Designing a nanobody against a bacterial thioredoxin domain

The target is a bacterial thioredoxin domain: MLTLETPQQLAEALAQHPGLLLLIGGKDCGVCQVLKPKIASLLVTEFPAMTLAYIDCQASGEVLCGQIGVFSLPVVRVFFHGDSFGELTRVFSMADIKNLLERPYSLCFN

The starting nanobody, numbered sequentially along its chain, is: EVQLVESGGGLVQAGGSLRLSCVASGITLRDGLNAWYRQPPGNERDWVATIISRLLLYADSVKGRFTVSRDNAKNTLYLQMNSLEPEDTATYYCWDNSYKIWGQGTLVTVSS

Modelled complex:
């Protein structure tokens, strides 16, 4: 799992990883802290080619979250080869995340 | 033939503005990852800005002064540079991540 703090680190992660799931959360966000290990497990077991990146808007990632315009938590953004393939905000399930990944992941890696 | 060509550089007074263009041929810039870098005289190439779809990222030193954008119809990446400072003097390069290619660069000189 990558922990991203700066806009440059995010730009480099998006360029270097063919599949990237960006979890945008916060240390004081209980839902975010529950989602983080569940998403990590989902990727390892079902989407192993995906890289998990995390931004903590309530810690080291505060400036970065401001730059990308994230003011409500949690947020999930999904990228394949640097292209955006979707976003989920505030209220979503693990099933919603899985549904977002399935088709573009299959097209990119299978 | 795949190619990126930057233009729009030149000499400008501090506080002035320039708009850089990067025209792509042989590839489509549409929703891919594109970036601007700059190389100050005698220094390493530094990251300036990245555009991915609707996501815009900027180096701290240019945030609020520079704007990256892309015109898909013209297959062109832009960098609008406002409130220029002498420290912005550099050769500016565009980058396409899909093909891992650079343009040849365009020189920007900001005089005080």

Every effect here comes from comparing predicted complexes, so structures and outcomes alike are computed rather than measured.

1. What happens when T50E puts a negative charge into the nanobody's CDR2? The variant is predicted to bind far more weakly. Thr50 rests against the target's helical Ala11, whereas with Glu50 the nanobody cannot be placed reliably. A long, charged side chain probably suits this small nonpolar contact poorly. The starting design remains the parent.

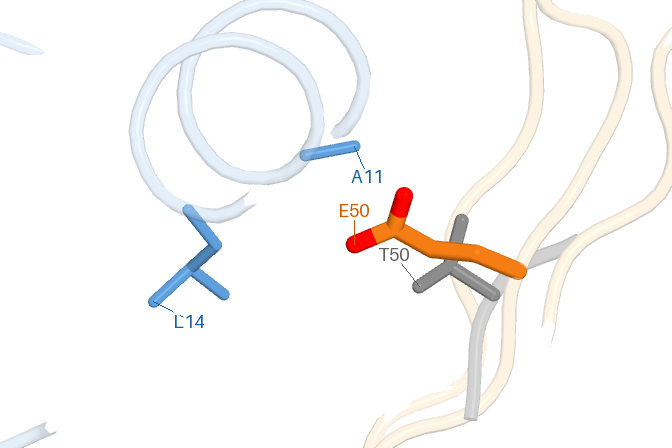
T50E is shown with the old side chain in gray, the new one in orange, and target residues Ala11 and Leu14 in blue. Only one of the repeated predictions is pictured each time, with dashes for its possible hydrogen bonds; only those that persist from model to model count as bonds in the text.

2. How does L55N, a polar substitution of similar size, fare? It is predicted to bind much more weakly and is dropped. Leu55 lies against the target's Ile68, but Asn55 leaves no trustworthy model of the complex. The likely difficulty is that an amide gives up water here without finding a hydrogen-bond partner.

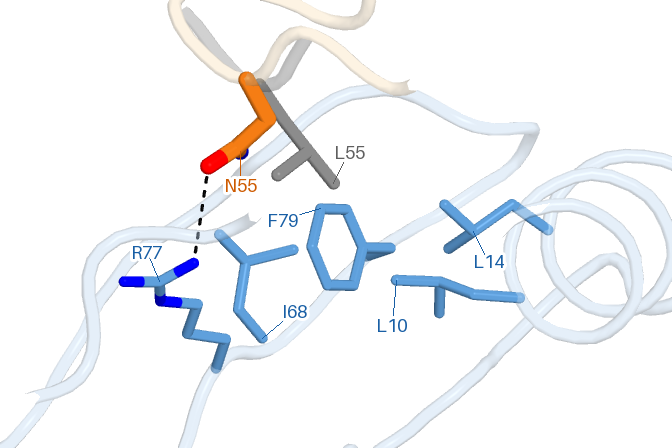
L55N is shown with target residues Leu10, Leu14, Ile68, Arg77 and Phe79.

3. What about reversing a charge next door, with R54D? This design is predicted to bind more tightly and becomes the parent. Arg54 has no consistent contact, while Asp54 forms a salt bridge with Arg77 on a target strand. Pairing opposite charges plausibly accounts for the gain.

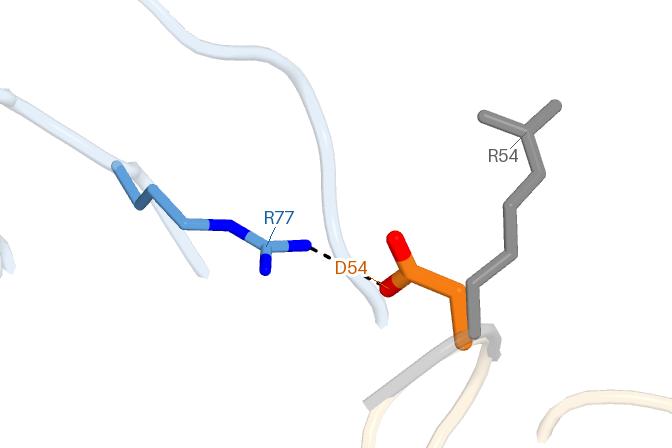
R54D is shown with the target's Arg77.

4. What comes of combining D31F in CDR1 with I52G in CDR2? The pair is predicted to bind more tightly, and both substitutions are kept. Asp31 grazes the target's Gly82 and Asp83, and Phe31 only brushes Asp83. Gly52 gives up the isoleucine's contacts with target Leu14, Phe79 and Gly82. Meanwhile, the nanobody's Asp54 trades its salt bridge for a hydrogen bond to Ser84, and its Leu55 leaves Ile68. These contacts do not explain the gain, and neither substitution can be credited alone.

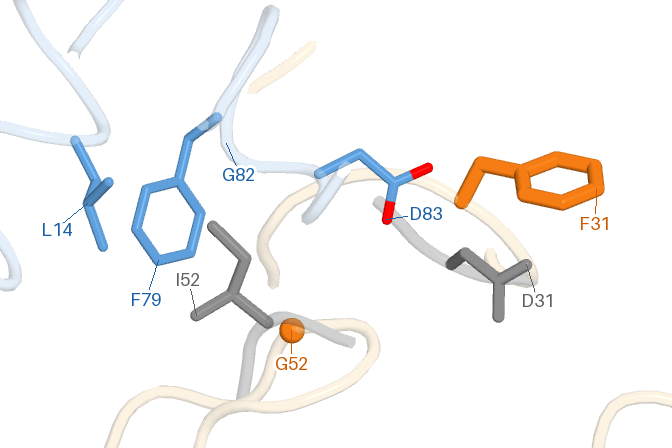
D31F and I52G are shown with target residues Leu14, Phe79, Gly82 and Asp83.

5. What does shortening another CDR2 side chain, through L57A, do? Predicted binding is far weaker, so the parent stays. Leu57 sits against Pro7, Leu10 and Ala11 of a target helix, and with Ala57 no dependable arrangement emerges. A lone methyl group probably cannot cover that hydrophobic patch.

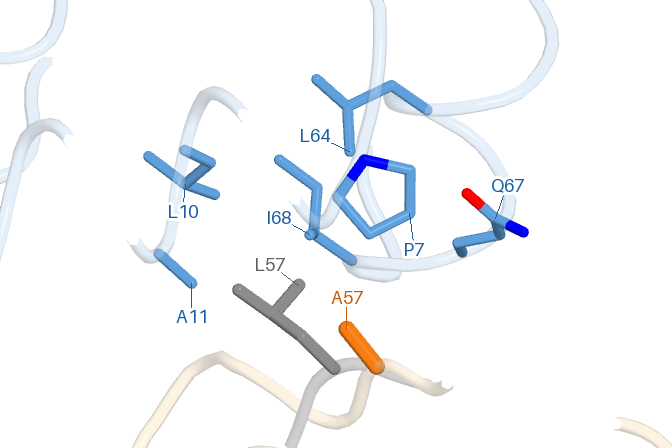
L57A is shown with target residues Pro7, Leu10, Ala11, Leu64, Gln67 and Ile68.

6. And if G32L adds a side chain to CDR1? The nanobody is predicted to bind more tightly, and Leu32 joins the parent. Where glycine only skims the target's Asp83, leucine settles against it. Leucine cannot pair with the charge, so the benefit may come from added contact surface or a less flexible loop.

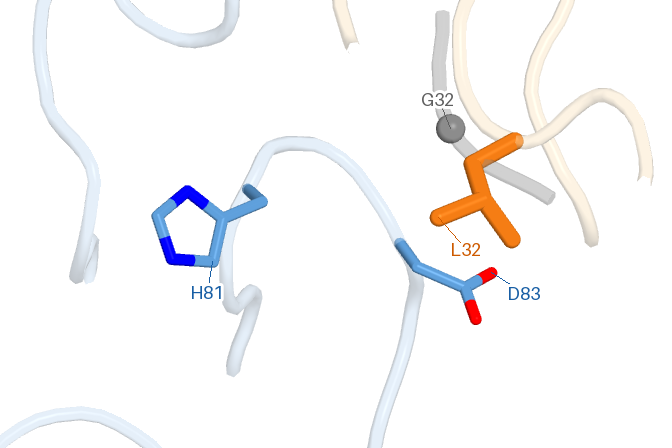
G32L is shown with the target's His81 and Asp83.

7. How does methionine compare at the same position, in L32M? It is predicted to bind more weakly, and leucine stays. The contact with the target's Asp83 disappears, and Met32 finds no lasting partner. Both residues are hydrophobic, which suggests that leucine's compact, branched shape is what helps.

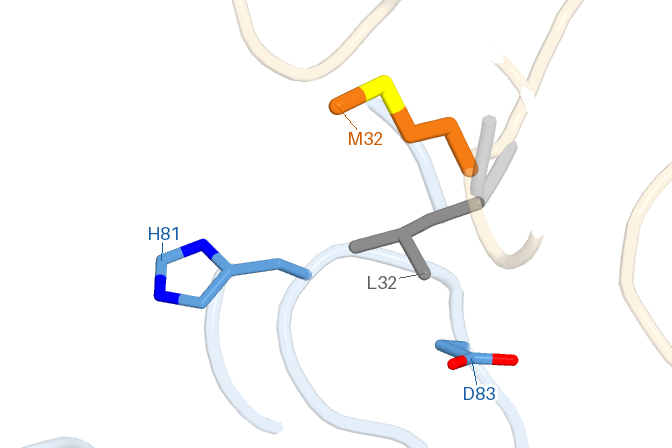
L32M is shown with the target's His81 and Asp83.

8. What follows from L33H in CDR1 together with Y58N in CDR2? The variant is predicted to bind far more weakly, and neither substitution is kept. His33 retains leucine's contacts with target Leu14 and Gly82 and adds a hydrogen bond to the Gly82 backbone. Asn58, like tyrosine, bonds through its backbone to target Gln67. Elsewhere, the nanobody's Ser53 and Asp54 gain contacts with Ser84, but its Thr50, Ser53 and Lys63 lose Ala11, Asp83 and Gln67, respectively. That rearrangement may be the cost, though either substitution could be responsible.

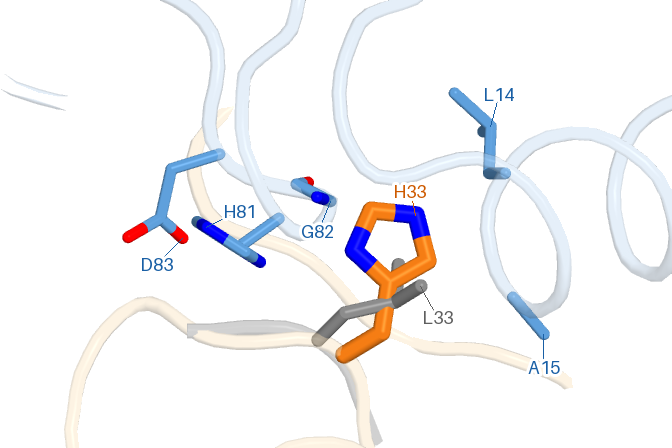
L33H is shown with target residues Leu14, Ala15, His81, Gly82 and Asp83.

9. What if L33I moves only the branch point of that side chain? This design is predicted to bind much more weakly, so Leu33 remains. Ile33 still meets the target's Leu14 and Gly82, but the neighbouring Leu32 comes away from target Asp83. Branching closer to the backbone may nudge CDR1 out of position.

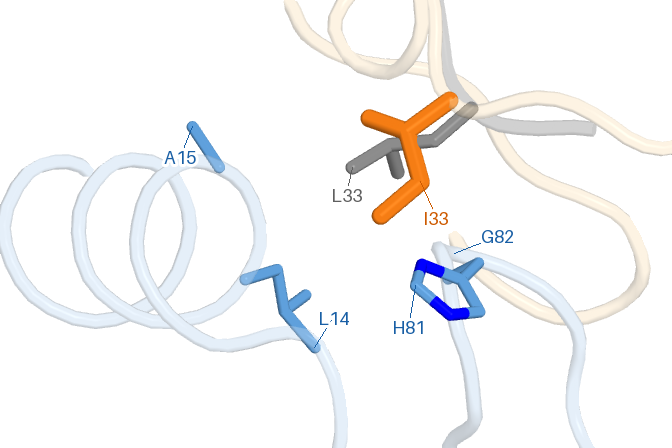
L33I is shown with target residues Leu14, Ala15, His81 and Gly82.

10. How does CDR2 respond to L56H? Predicted binding is about the same, and the parent is retained. Leucine and histidine each make only glancing contact with the target's Gln67, so this side chain seems to contribute little to the interface.

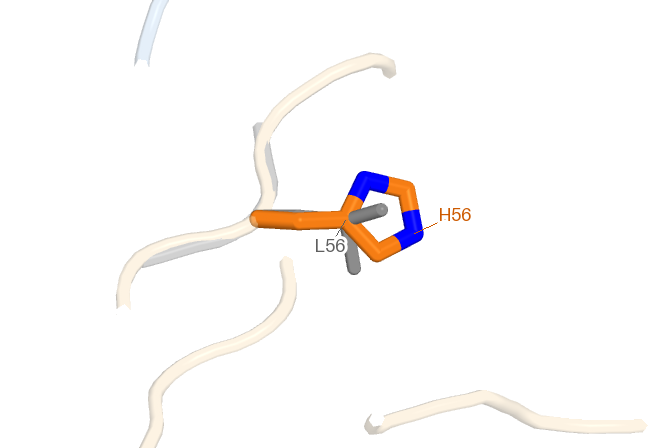
L56H is shown, with no target residue close enough to be drawn.

11. What is the effect of making R30H and L33N together in CDR1? The result is predicted to bind far more weakly and is set aside. His30 loses arginine's salt bridge with target Asp83. Asn33 stays against target Gly82 and gains hydrogen bonds to that residue and Asp83, but abandons Leu14. The nanobody's Leu32 and Ser53 also lose Asp83, and its Thr50 loses Ala11. The new bonds apparently cannot repay these losses, although the two substitutions' shares cannot be separated.

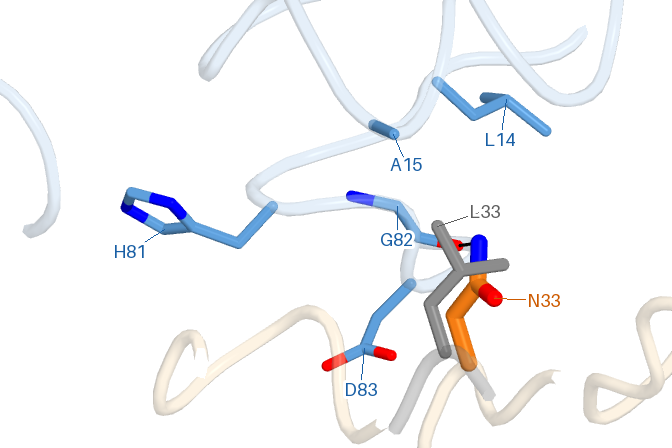
L33N is shown with target residues Leu14, Ala15, His81, Gly82 and Asp83.

12. Over in CDR3, what does K100L bring? The variant is predicted to bind more weakly, so lysine is kept. Lys100 donates a hydrogen bond to the backbone of target Ala15, which a leucine side chain cannot do, and Leu100 holds no regular contact. New packing by the nanobody's Leu33 against Ala15 and its Asp54 against Ser84 seems insufficient to compensate.

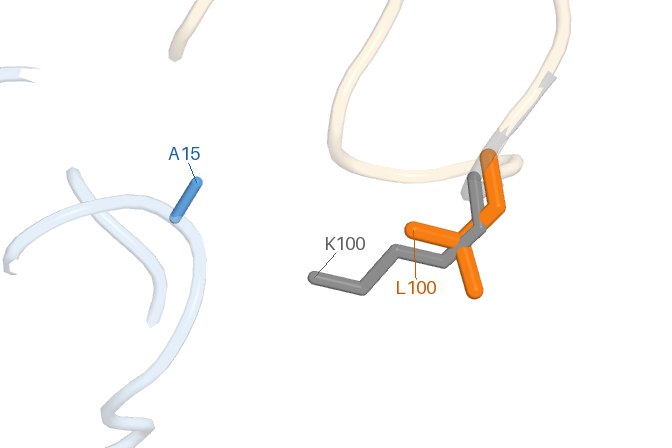
K100L is shown with the target's Ala15.

13. What happens when L57E brings a carboxylate to position 57? Binding is predicted to be far weaker, and the parent stands. Leucine's fit against target Pro7, Leu10 and Ala11 gives way to a complex that cannot be modelled with confidence. Burying a charge on this nonpolar surface is probably costly.

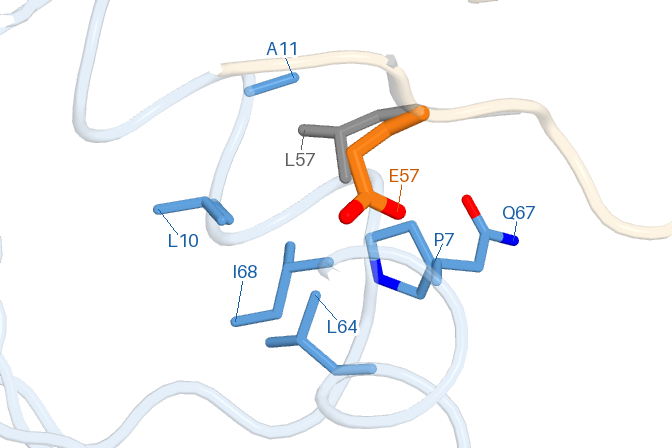
L57E is laid onto the parent's pose, with target residues Pro7, Leu10, Ala11, Leu64, Gln67 and Ile68.

14. And what of a flexible hydrophobic residue there, with L57M? This variant is predicted to bind more weakly, a smaller setback than with alanine or glutamate. Met57 keeps the contacts with target Pro7, Leu10 and Ala11 and also reaches Ile68, so contacts alone do not explain the decline. Hydrophobic bulk appears to preserve the pose, while leucine, which stays, may fit it better.

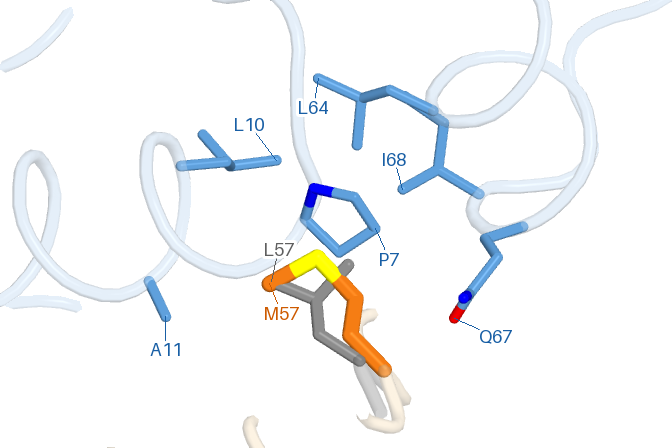
L57M is shown with target residues Pro7, Leu10, Ala11, Leu64, Gln67 and Ile68.

15. Does exchanging a hydroxyl for an amide in CDR2, through S53N, change anything? The design is predicted to bind about as tightly as the parent, which keeps its place. Ser53 and Asn53 both hydrogen-bond to the target's Asp83, so either small donor seems to serve.

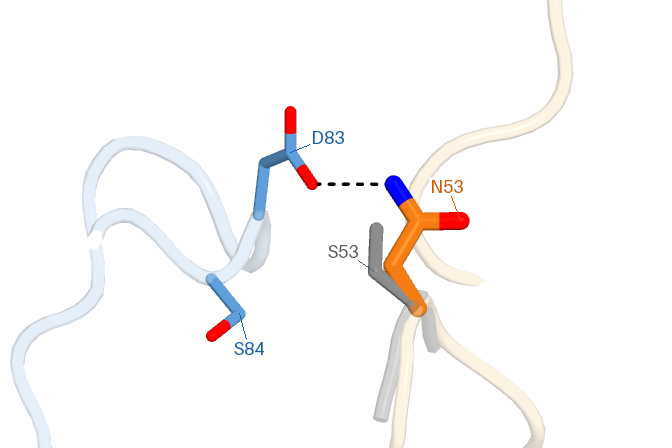
S53N is shown with the target's Asp83 and Ser84.

16. How does the small, polar side chain of L33T fare? It is predicted to bind far more weakly and is not adopted. Thr33 hydrogen-bonds to the backbone of target Gly82 and, through its own backbone, to Asp83, but leucine's packing against Leu14 and Gly82 is gone. The nanobody's Thr50, Ser53 and Asn97 also lose Ala11, Asp83 and Ala15, respectively. Taken with L33I, this suggests that leucine's particular shape helps seat the surrounding interface.

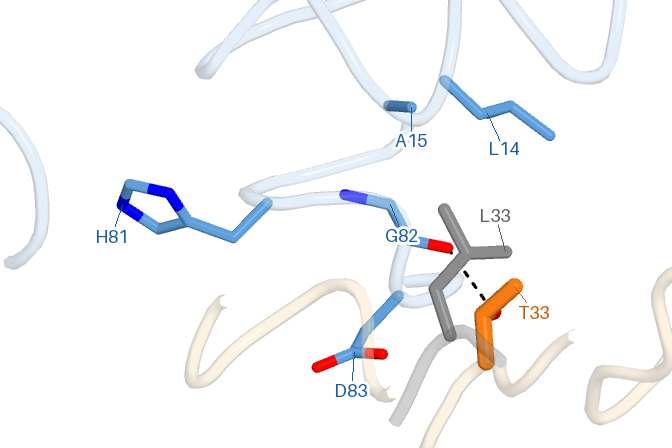
L33T is shown with target residues Leu14, Ala15, His81, Gly82 and Asp83.

The best design is the parent established in step 6, carrying D31F, G32L, I52G and R54D, and it is predicted to bind far more tightly than the starting nanobody. Its sequence is: EVQLVESGGGLVQAGGSLRLSCVASGITLRFLLNAWYRQPPGNERDWVATIGSDLLLYADSVKGRFTVSRDNAKNTLYLQMNSLEPEDTATYYCWDNSYKIWGQGTLVTVSS

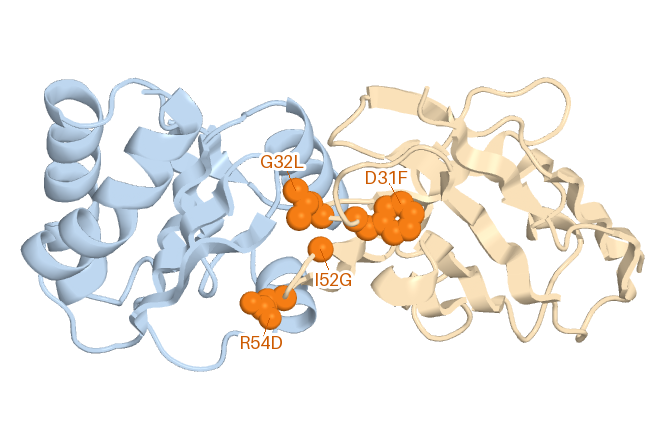
The whole final complex is shown with the target in pale blue, the nanobody in pale orange, and side chains that differ from the start as orange spheres.

What, then, does this target want from a binder? The predictions favor closely fitting, uncharged side chains along the target helix from Pro7 to Ala15. The nanobody's Leu57 covers Pro7, Leu10 and Ala11, its Leu33 and Leu55 meet Leu14, and its small Thr50 rests on Ala11. Binder residues Trp47 and Asn97 also line this helix, though neither is varied, while Lys63 and the Tyr58 backbone engage target Gln67.

Around that core, the predictions favor Leu32 against target Asp83, a hydrogen-bond donor at position 53, and Lys100 reaching the target's Ala15 backbone. The binder's Arg30 adds a modelled salt bridge to Asp83. Aspartate is preferred to arginine at position 54, although its own salt bridge does not persist, and Phe31 and Gly52 are supported only as a pair. The predictions argue against glutamate at 50 or 57, asparagine at 55, a shortened side chain at 57, and trading Leu33's packing for hydrogen bonds. At positions 32, 33 and 57, even a similar hydrophobic residue is predicted to bind more weakly than leucine.